# Walking a minibinder across a plant SUI1 domain

The target was a SUI1 domain-containing protein from flowering plants (Mesangiospermae).

Target sequence: MVEVGIYQIPTSSLDPFAEAKETDAPGAKEYVHIRIQQRNGKKSLTTVQGLKKEFSYEKILKDLKKELCCNGNVVHDKELGKIIQLQGDQRKNVSHFLIHARLARKDQIKIHGF

Starting minibinder, 64 residues: NPEKEEGRRYFRIILRALPGDGEKSEKELRKLFEKLKEQFREYFDEEFEEEIDEEFEEMLKKRQ

Here is the predicted structure of the unmutated complex.
Amino acid sequence: MVEVGIYQIPTSSLDPFAEAKETDAPGAKEYVHIRIQQRNGKKSLTTVQGLKKEFSYEKILKDLKKELCCNGNVVHDKELGKIIQLQGDQRKNVSHFLIHARLARKDQIKIHGF
Amino acid sequence: NPEKEEGRRYFRIILRALPGDGEKSEKELRKLFEKLKEQFREYFDEEFEEEIDEEFEEMLKKRQ
């Protein structure tokens, strides 16, 4: 039997087996998402979404730019709220920064490829 | 101790972000400040705590 599971399962007939059974999935409301966005002819962008709204994103960005030695910006998305953009692939660096400054816990951070 | 100085740097980072857009009351900010000091307690000595307490009070004044 070589049923490798996900590889051979038709995707259109199922929601993805909601029994992920991960204890942090259904009860966790506030994830911080760190994503990479590749751009033609330009450096990649790293985005940070979902930091607590009560924090000053401008102050966080200022310190991020200093600590990571990179350019960055805060943008506003109608659906996602405030998003921090950093030039380059800063996924590891920003994750380290957020955890050590206690702006997010490690178990709240989701690092995405794209 | 370089580890202690690194922790103190990170403490100041979240301290600067703490007021946000100014919606938190002074009383609420003081509660959060004390919770933050507890989370970073291992980096504190008496001299640093005095310095940080002064920084926090100056930050509260500037919010007006």

The site spanned helices and neighbouring loops of the target. Phe55, Ile60, Phe97, Ala101 and Leu103 offered nonpolar surface, alongside acidic Glu54, Asp63 and Glu67, basic Lys59 and Arg102, and polar Ser56, His96 and His100.

The binder's first helix laid Tyr10, Ile13, Ile14 and Ala17 against this surface, while its Arg9 and Arg16 formed salt bridges with target Glu67 and Asp63, respectively. Each trial modified the best design so far, called the incumbent, and was compared with it. However plausible, all structures and binding effects here are predictions, not measurements.

## Trial 1: Ile13Ala/Phe40Asp

Ile13Ala/Phe40Asp ranked far lower than the starting design and was dropped. Binder Ile13 had rested against target Asp63, Glu67, Phe97 and Ala101, and Phe40, in the second helix, against target Arg102. The variant could not be placed reliably. Both replacements removed nonpolar bulk, a likely cost, but their effects could not be separated.

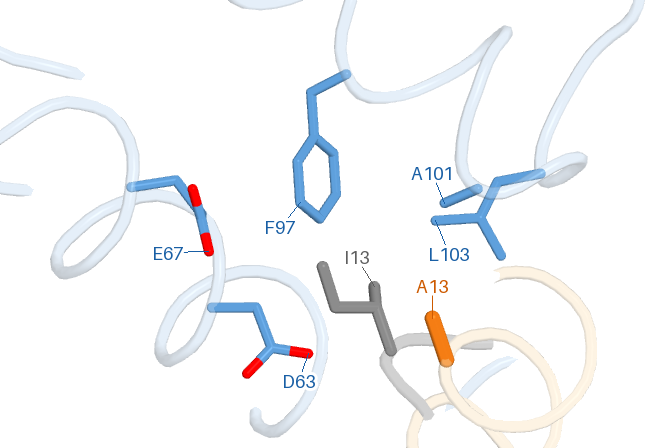
Ile13Ala beside target Asp63, Glu67, Phe97 and Ala101, with the old side chain gray, the new one orange and target residues blue. Dashes in these pictures mark polar contacts in a single prediction; the text follows the consensus of the predictions, so the two can differ.

## Trial 2: Leu32Gly/Glu49Asp

Computed binding went down sharply with Leu32Gly/Glu49Asp, so the incumbent stayed. Neither Leu32 in the binder's second helix nor Glu49 in its third had made steady contact with the target, yet the binding mode became uncertain. Glycine and aspartate both favor helices less than the residues they replaced, so the binder's own fold may have suffered.

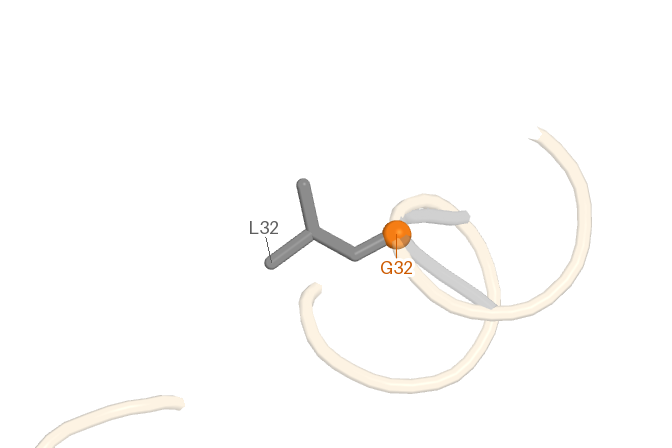
Leu32Gly, with the variant laid onto the earlier pose and no target residue near enough to draw.

## Trial 3: Ile13His

Ile13His ranked much lower and was rejected. No dependable complex emerged, and this time a single replacement was responsible. Histidine's flat, polar ring was probably a poor substitute for a branched hydrocarbon against target Phe97 and Ala101.

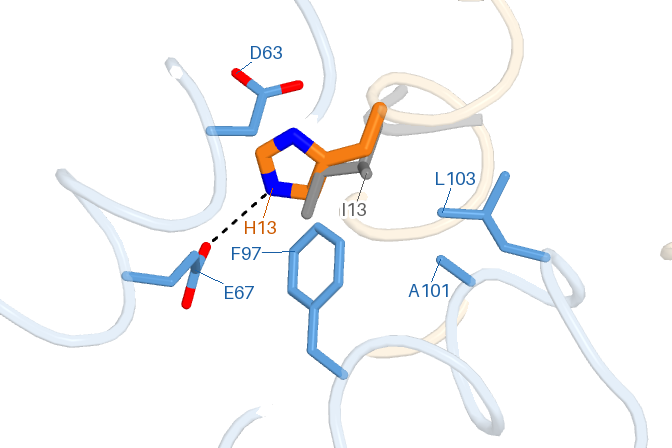
Ile13His among target Asp63, Glu67, Phe97, Ala101 and Leu103.

## Trial 4: Glu34Arg/Lys35Glu

The charge reversals Glu34Arg/Lys35Glu were expected to hurt badly and were not kept. Neither of these second-helix residues had touched the target consistently, and the variant found no clear seat on it. The contacts did not explain the loss.

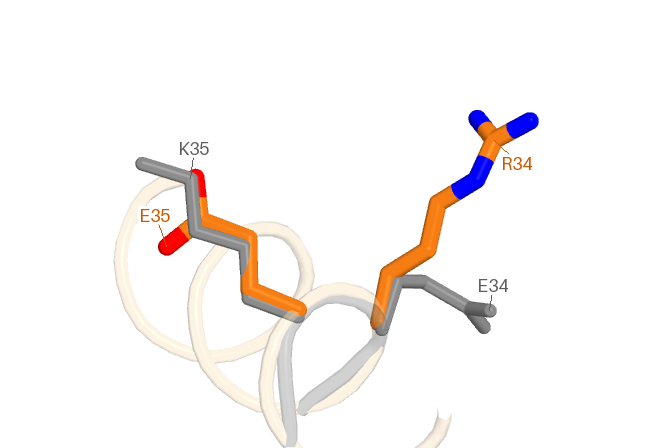
Glu34Arg/Lys35Glu superimposed on the earlier pose, with no target residue in drawing range.

## Trial 5: Ile14Arg

With Ile14Arg, computed binding fell steeply, and the incumbent held. The isoleucine had packed from the first helix against target Phe55, Arg102 and Leu103, whereas the variant's placement was unreliable. A long, positive side chain plausibly suited neither the nonpolar neighbours nor the like charge of Arg102.

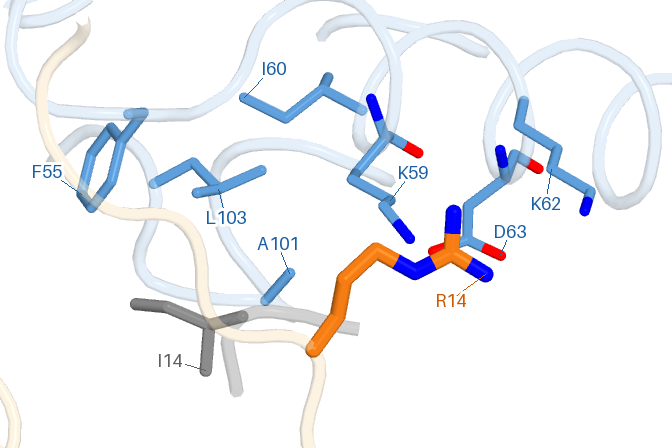
Ile14Arg laid onto the earlier pose, near target Phe55, Ile60, Asp63 and Leu103.

## Trial 6: Ile14Ser/Leu18Arg

Ile14Ser/Leu18Arg ranked far below the incumbent and was discarded. Binder Leu18, in the loop after the first helix, had only grazed target Glu54 and Phe55. Together the replacements put polar groups where hydrocarbon had faced the Phe55 region, which may be why no convincing complex was predicted. Either could have dominated.

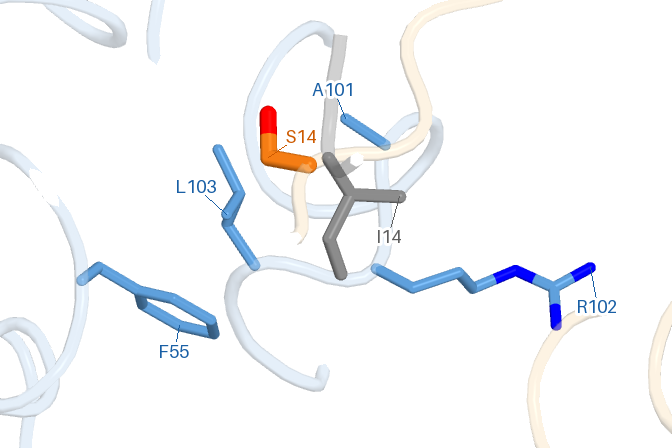
Ile14Ser on the earlier pose, with target Phe55, Ala101, Arg102 and Leu103.

## Trial 7: Gly20Thr

Gly20Thr sent computed binding down a long way, so glycine stayed. This binder loop residue had brushed target Glu54, Phe55 and Ser56; with threonine, the binder's position was uncertain. Glycine permits tight turns and close approaches that a branched side chain may have prevented.

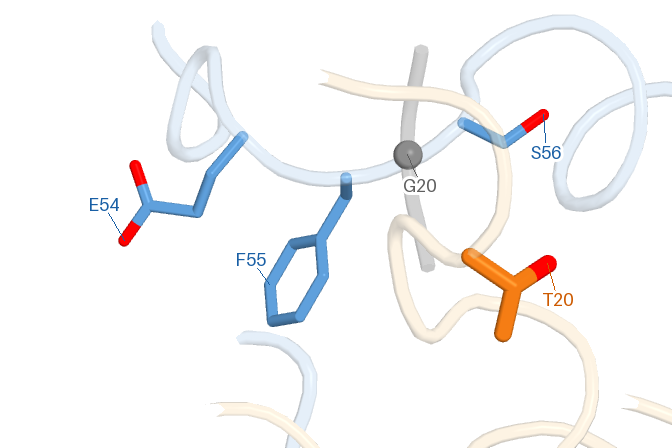
Gly20Thr overlaid on the earlier pose beside target Glu54, Phe55 and Ser56.

## Trial 8: Glu6Gln/Arg16Phe

The first-helix pair Glu6Gln/Arg16Phe ranked much lower and was set aside. Binder Glu6 had scarcely reached target His96, while Arg16 had paired with target Asp63. Phenylalanine could not supply that salt bridge, but with two replacements and no trustworthy structure, the cause remained open.

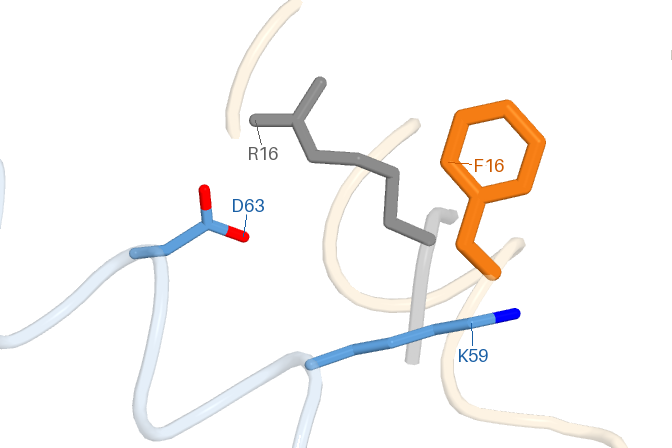
Arg16Phe next to target Lys59 and Asp63.

## Trial 9: Glu6Tyr

Glu6Tyr was expected to hurt greatly, leaving the incumbent unchanged. The glutamate's faint contact with target His96 hardly explained so large a loss, and the variant could not be positioned with confidence. An aromatic ring may have been awkward at this edge of the site.

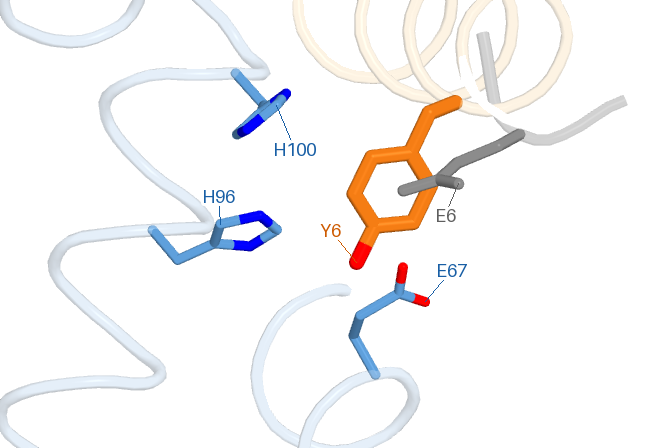
Glu6Tyr with target Glu67, His96 and His100.

## Trial 10: Arg16Gly

Arg16Gly ranked higher and became the incumbent. The salt bridge to target Asp63 disappeared, and the glycine only skimmed target Ser56 and Lys59. Elsewhere, binder Pro19 gained packing against target Glu54, binder Ile14 and Ala17 stopped packing against target Phe55, and binder Lys24 lost its hydrogen bond to the Glu54 backbone.

These contacts did not readily explain a gain. Their spread suggested that the helix end and loop had resettled, perhaps relieving a strained fit.

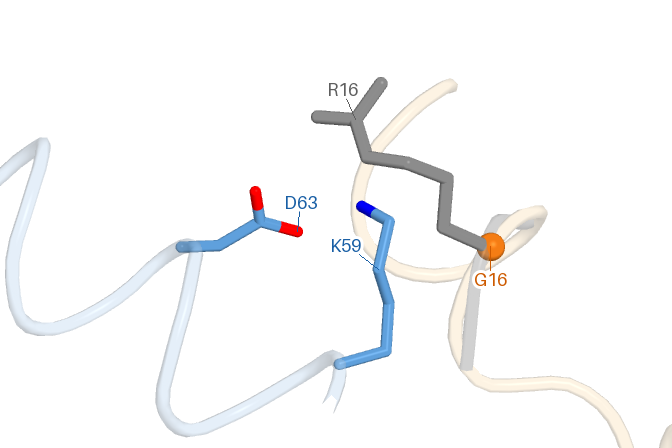
Arg16Gly opposite target Lys59 and Asp63.

## Trial 11: Ile14Val/Pro19Arg

Added to the Gly16 incumbent, Ile14Val/Pro19Arg drove computed binding far down and was rejected. Binder Ile14 had been touching target Ala101, Arg102 and Leu103, but valine kept only Leu103. In the loop, arginine lost proline's contact with target Glu54. Binder Ile13 also lost its packing against Ala101, although Lys24 regained its hydrogen bond to the Glu54 backbone. Looser packing was a plausible cause, attributable to neither replacement alone.

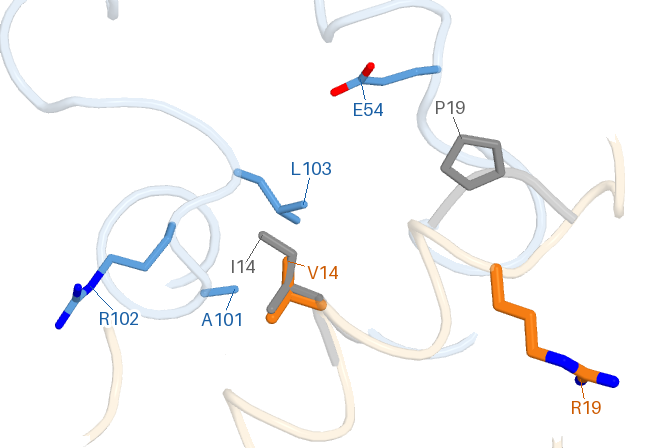
Ile14Val/Pro19Arg with target Glu54, Ala101, Arg102 and Leu103.

## Trial 12: Phe40His

Phe40His ranked far lower than the Gly16 incumbent, which remained. The phenyl ring had lain against target Arg102, and with histidine no reliable arrangement emerged. Aromatic faces pair well with arginine, and the smaller, more polar ring may have offered too little support in this design.

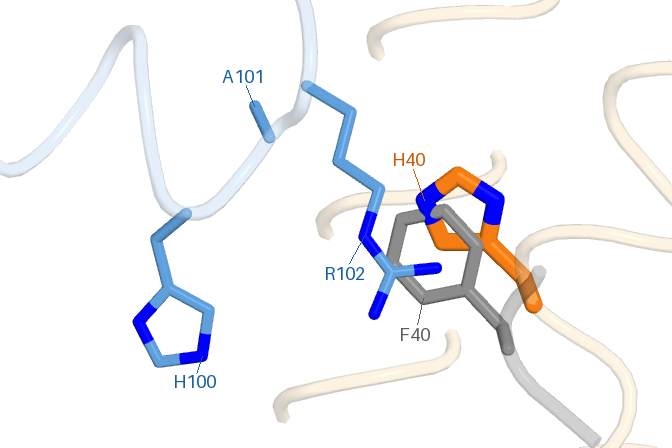
Phe40His beside target His100, Ala101 and Arg102.

## Trial 13: Ile14Gly/Gly16Arg

Computed binding went up with Ile14Gly/Gly16Arg, and both replacements were carried forward. Binder Gly14 gave up isoleucine's packing and only grazed target Ala101, while Arg16 restored the salt bridge to target Asp63. The backbone of binder Leu18 gained a hydrogen bond to target Ser56, and binder Gln39 and Phe40 gained packing against target Arg102 and Ala101, respectively.

Because position 16 had reverted, the new incumbent differed from the start only by Ile14Gly. Removing that side chain probably let the loop and second helix settle more closely onto the target. Serine and valine were also smaller than isoleucine, but each had come with another replacement, so size alone was not established as the reason.

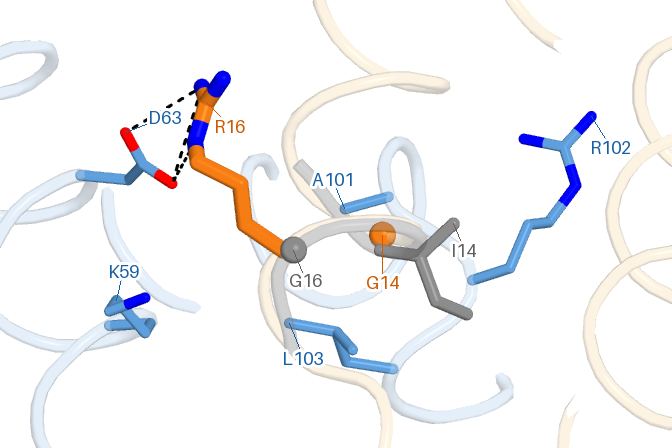
Ile14Gly/Gly16Arg facing target Lys59, Asp63, Ala101, Arg102 and Leu103.

## Trial 14: Phe40His

Tried on the Gly14 incumbent, Phe40His ranked about the same and was not adopted. Histidine kept the contact with target Arg102 and traded packing against Ala101 for a hydrogen bond to the backbone of target His100. Arg102 also gained packing from binder Leu36 and a hydrogen bond from the backbone of binder Gln39. These gains may have offset the loss. A replacement that had been very costly in trial 12 was thus tolerated in a different background.

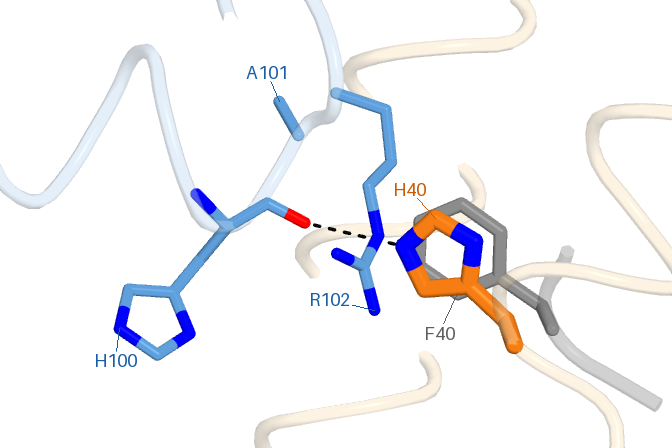
Phe40His near target His100, Ala101 and Arg102.

## Trial 15: Asp21Asn

Asp21Asn left computed binding essentially unchanged, and the incumbent stayed. Neither side chain at this binder loop position held a steady target contact, so the charge seemed unimportant. Binder Gln39 lost its packing against target Arg102 at no evident cost.

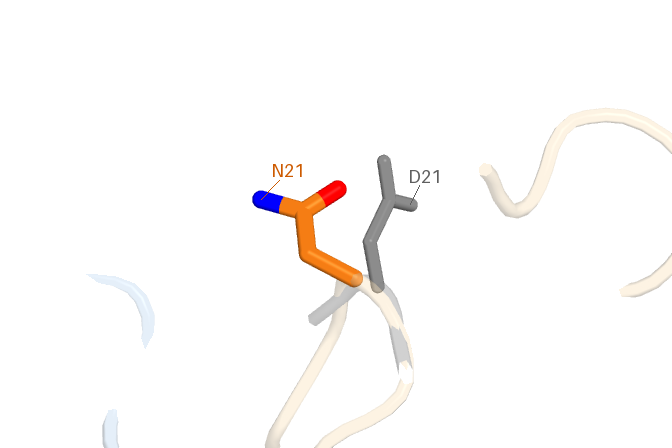
Asp21Asn, with the old binder laid onto the new pose and no target residue close enough to show.

## Trial 16: Tyr10Phe/Ile13Val

Tyr10Phe/Ile13Val ranked lower and was dropped. Binder Phe10 retained tyrosine's packing against target His96, Phe97, His100 and Ala101, but without the hydroxyl it lost the hydrogen bond to His96. Binder Val13 still met target Asp63, Phe97 and Ala101 but no longer Glu67. Either trim to the first helix, or both, could have caused the decline.

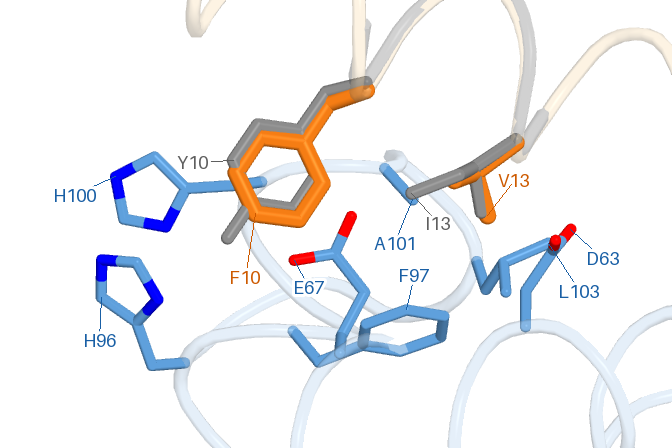
Tyr10Phe/Ile13Val against target Asp63, Glu67, His96, Phe97, His100 and Ala101.

## Trial 17: Arg16Lys/Lys24Arg

Arg16Lys/Lys24Arg was expected to hurt severely and was not retained. Binder Lys16 made only glancing contact with target Ser56, Lys59 and Asp63, forming no salt bridge, while Arg24 in the loop packed against target Glu54, which lysine had merely brushed. Binder Arg9 lost its packing against target Glu67, and the Leu18 backbone its hydrogen bond to Ser56. Preserving charge had not preserved the contacts, perhaps because arginine and lysine differ in reach and shape.

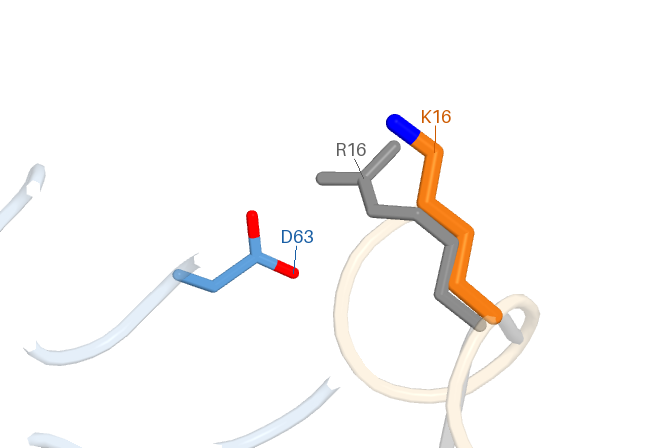
Arg16Lys beside target Asp63, with the old binder superimposed on the new pose.

## Trial 18: Glu6Asp

Glu6Asp ranked roughly level with the incumbent, which was kept. The shorter side chain lost the faint contact with target His96, and binder Gln39 stopped packing against target Arg102. Unlike tyrosine earlier, aspartate kept position 6 modest in size and acidic, which may explain the tolerance, though the background had also changed.

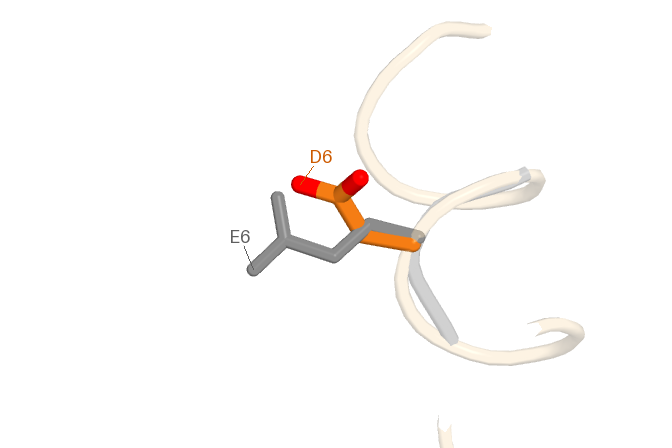
Glu6Asp, with the old binder overlaid on the new pose and no target residue within drawing distance.

## Trial 19: Tyr10Thr/Gln39Tyr

Computed binding went down steeply with Tyr10Thr/Gln39Tyr, and the incumbent stood. The binder adopted a different pose. Its Thr10 lay against target Lys52 and Glu54, away from tyrosine's place by His96 and Phe97. On the second helix, Tyr39 left target Arg102 for Lys59, Ile60, Asp63 and Leu103, hydrogen bonding to Asp63 and, backbone to backbone, to Ser56. Losing the Tyr10 ring may have released the original arrangement, and the new contacts apparently did not compensate.

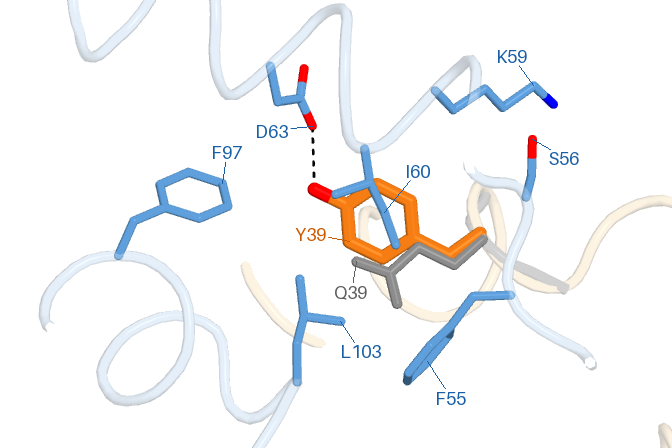
Gln39Tyr near target Ser56, Lys59, Ile60, Asp63 and Leu103, with the old binder laid onto the new pose.

## The resulting design: Ile14Gly

The best design came from trial 13. It ranked far higher than the start and had a confidently predicted interface, with Ile14Gly as its only net replacement.

Final sequence: NPEKEEGRRYFRIGLRALPGDGEKSEKELRKLFEKLKEQFREYFDEEFEEEIDEEFEEMLKKRQ

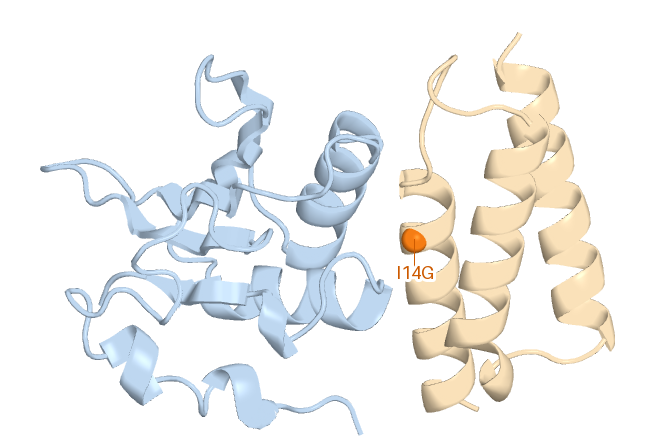
The whole final complex, with the target pale blue, the binder pale orange and the Ile14Gly position marked by orange spheres.

## What this target wants from a binder

The predictions favored a first helix anchored by Tyr10 and Ile13. Position 10 suited an aromatic ring against target His96, Phe97, His100 and Ala101, with a hydroxyl for His96. Position 13 suited a branched hydrocarbon that reached target Glu67 as well as Phe97. Binder Arg9 and Arg16 complemented target Glu67 and Asp63, although the Arg16 salt bridge was dispensable while Ile14 was present.

At binder position 14, the predictions favored glycine, apparently because it left room for contacts on either side. On one side, the backbones of binder Ala17, Leu18 and Gly20 hydrogen bonded to target Ser56, and Pro19 rested against target Glu54. On the other, binder Gln39 and Phe40 met target Arg102. Phenylalanine was the safer ring at position 40, with histidine tolerated only in the Gly14 design.

The predictions argued against histidine at binder position 13, arginine at 14, threonine at 20 and tyrosine at 6, and against trimming positions 10 and 13 together. They also counselled care away from the interface, where paired replacements that lowered helix propensity or reversed charges sharply reduced computed binding.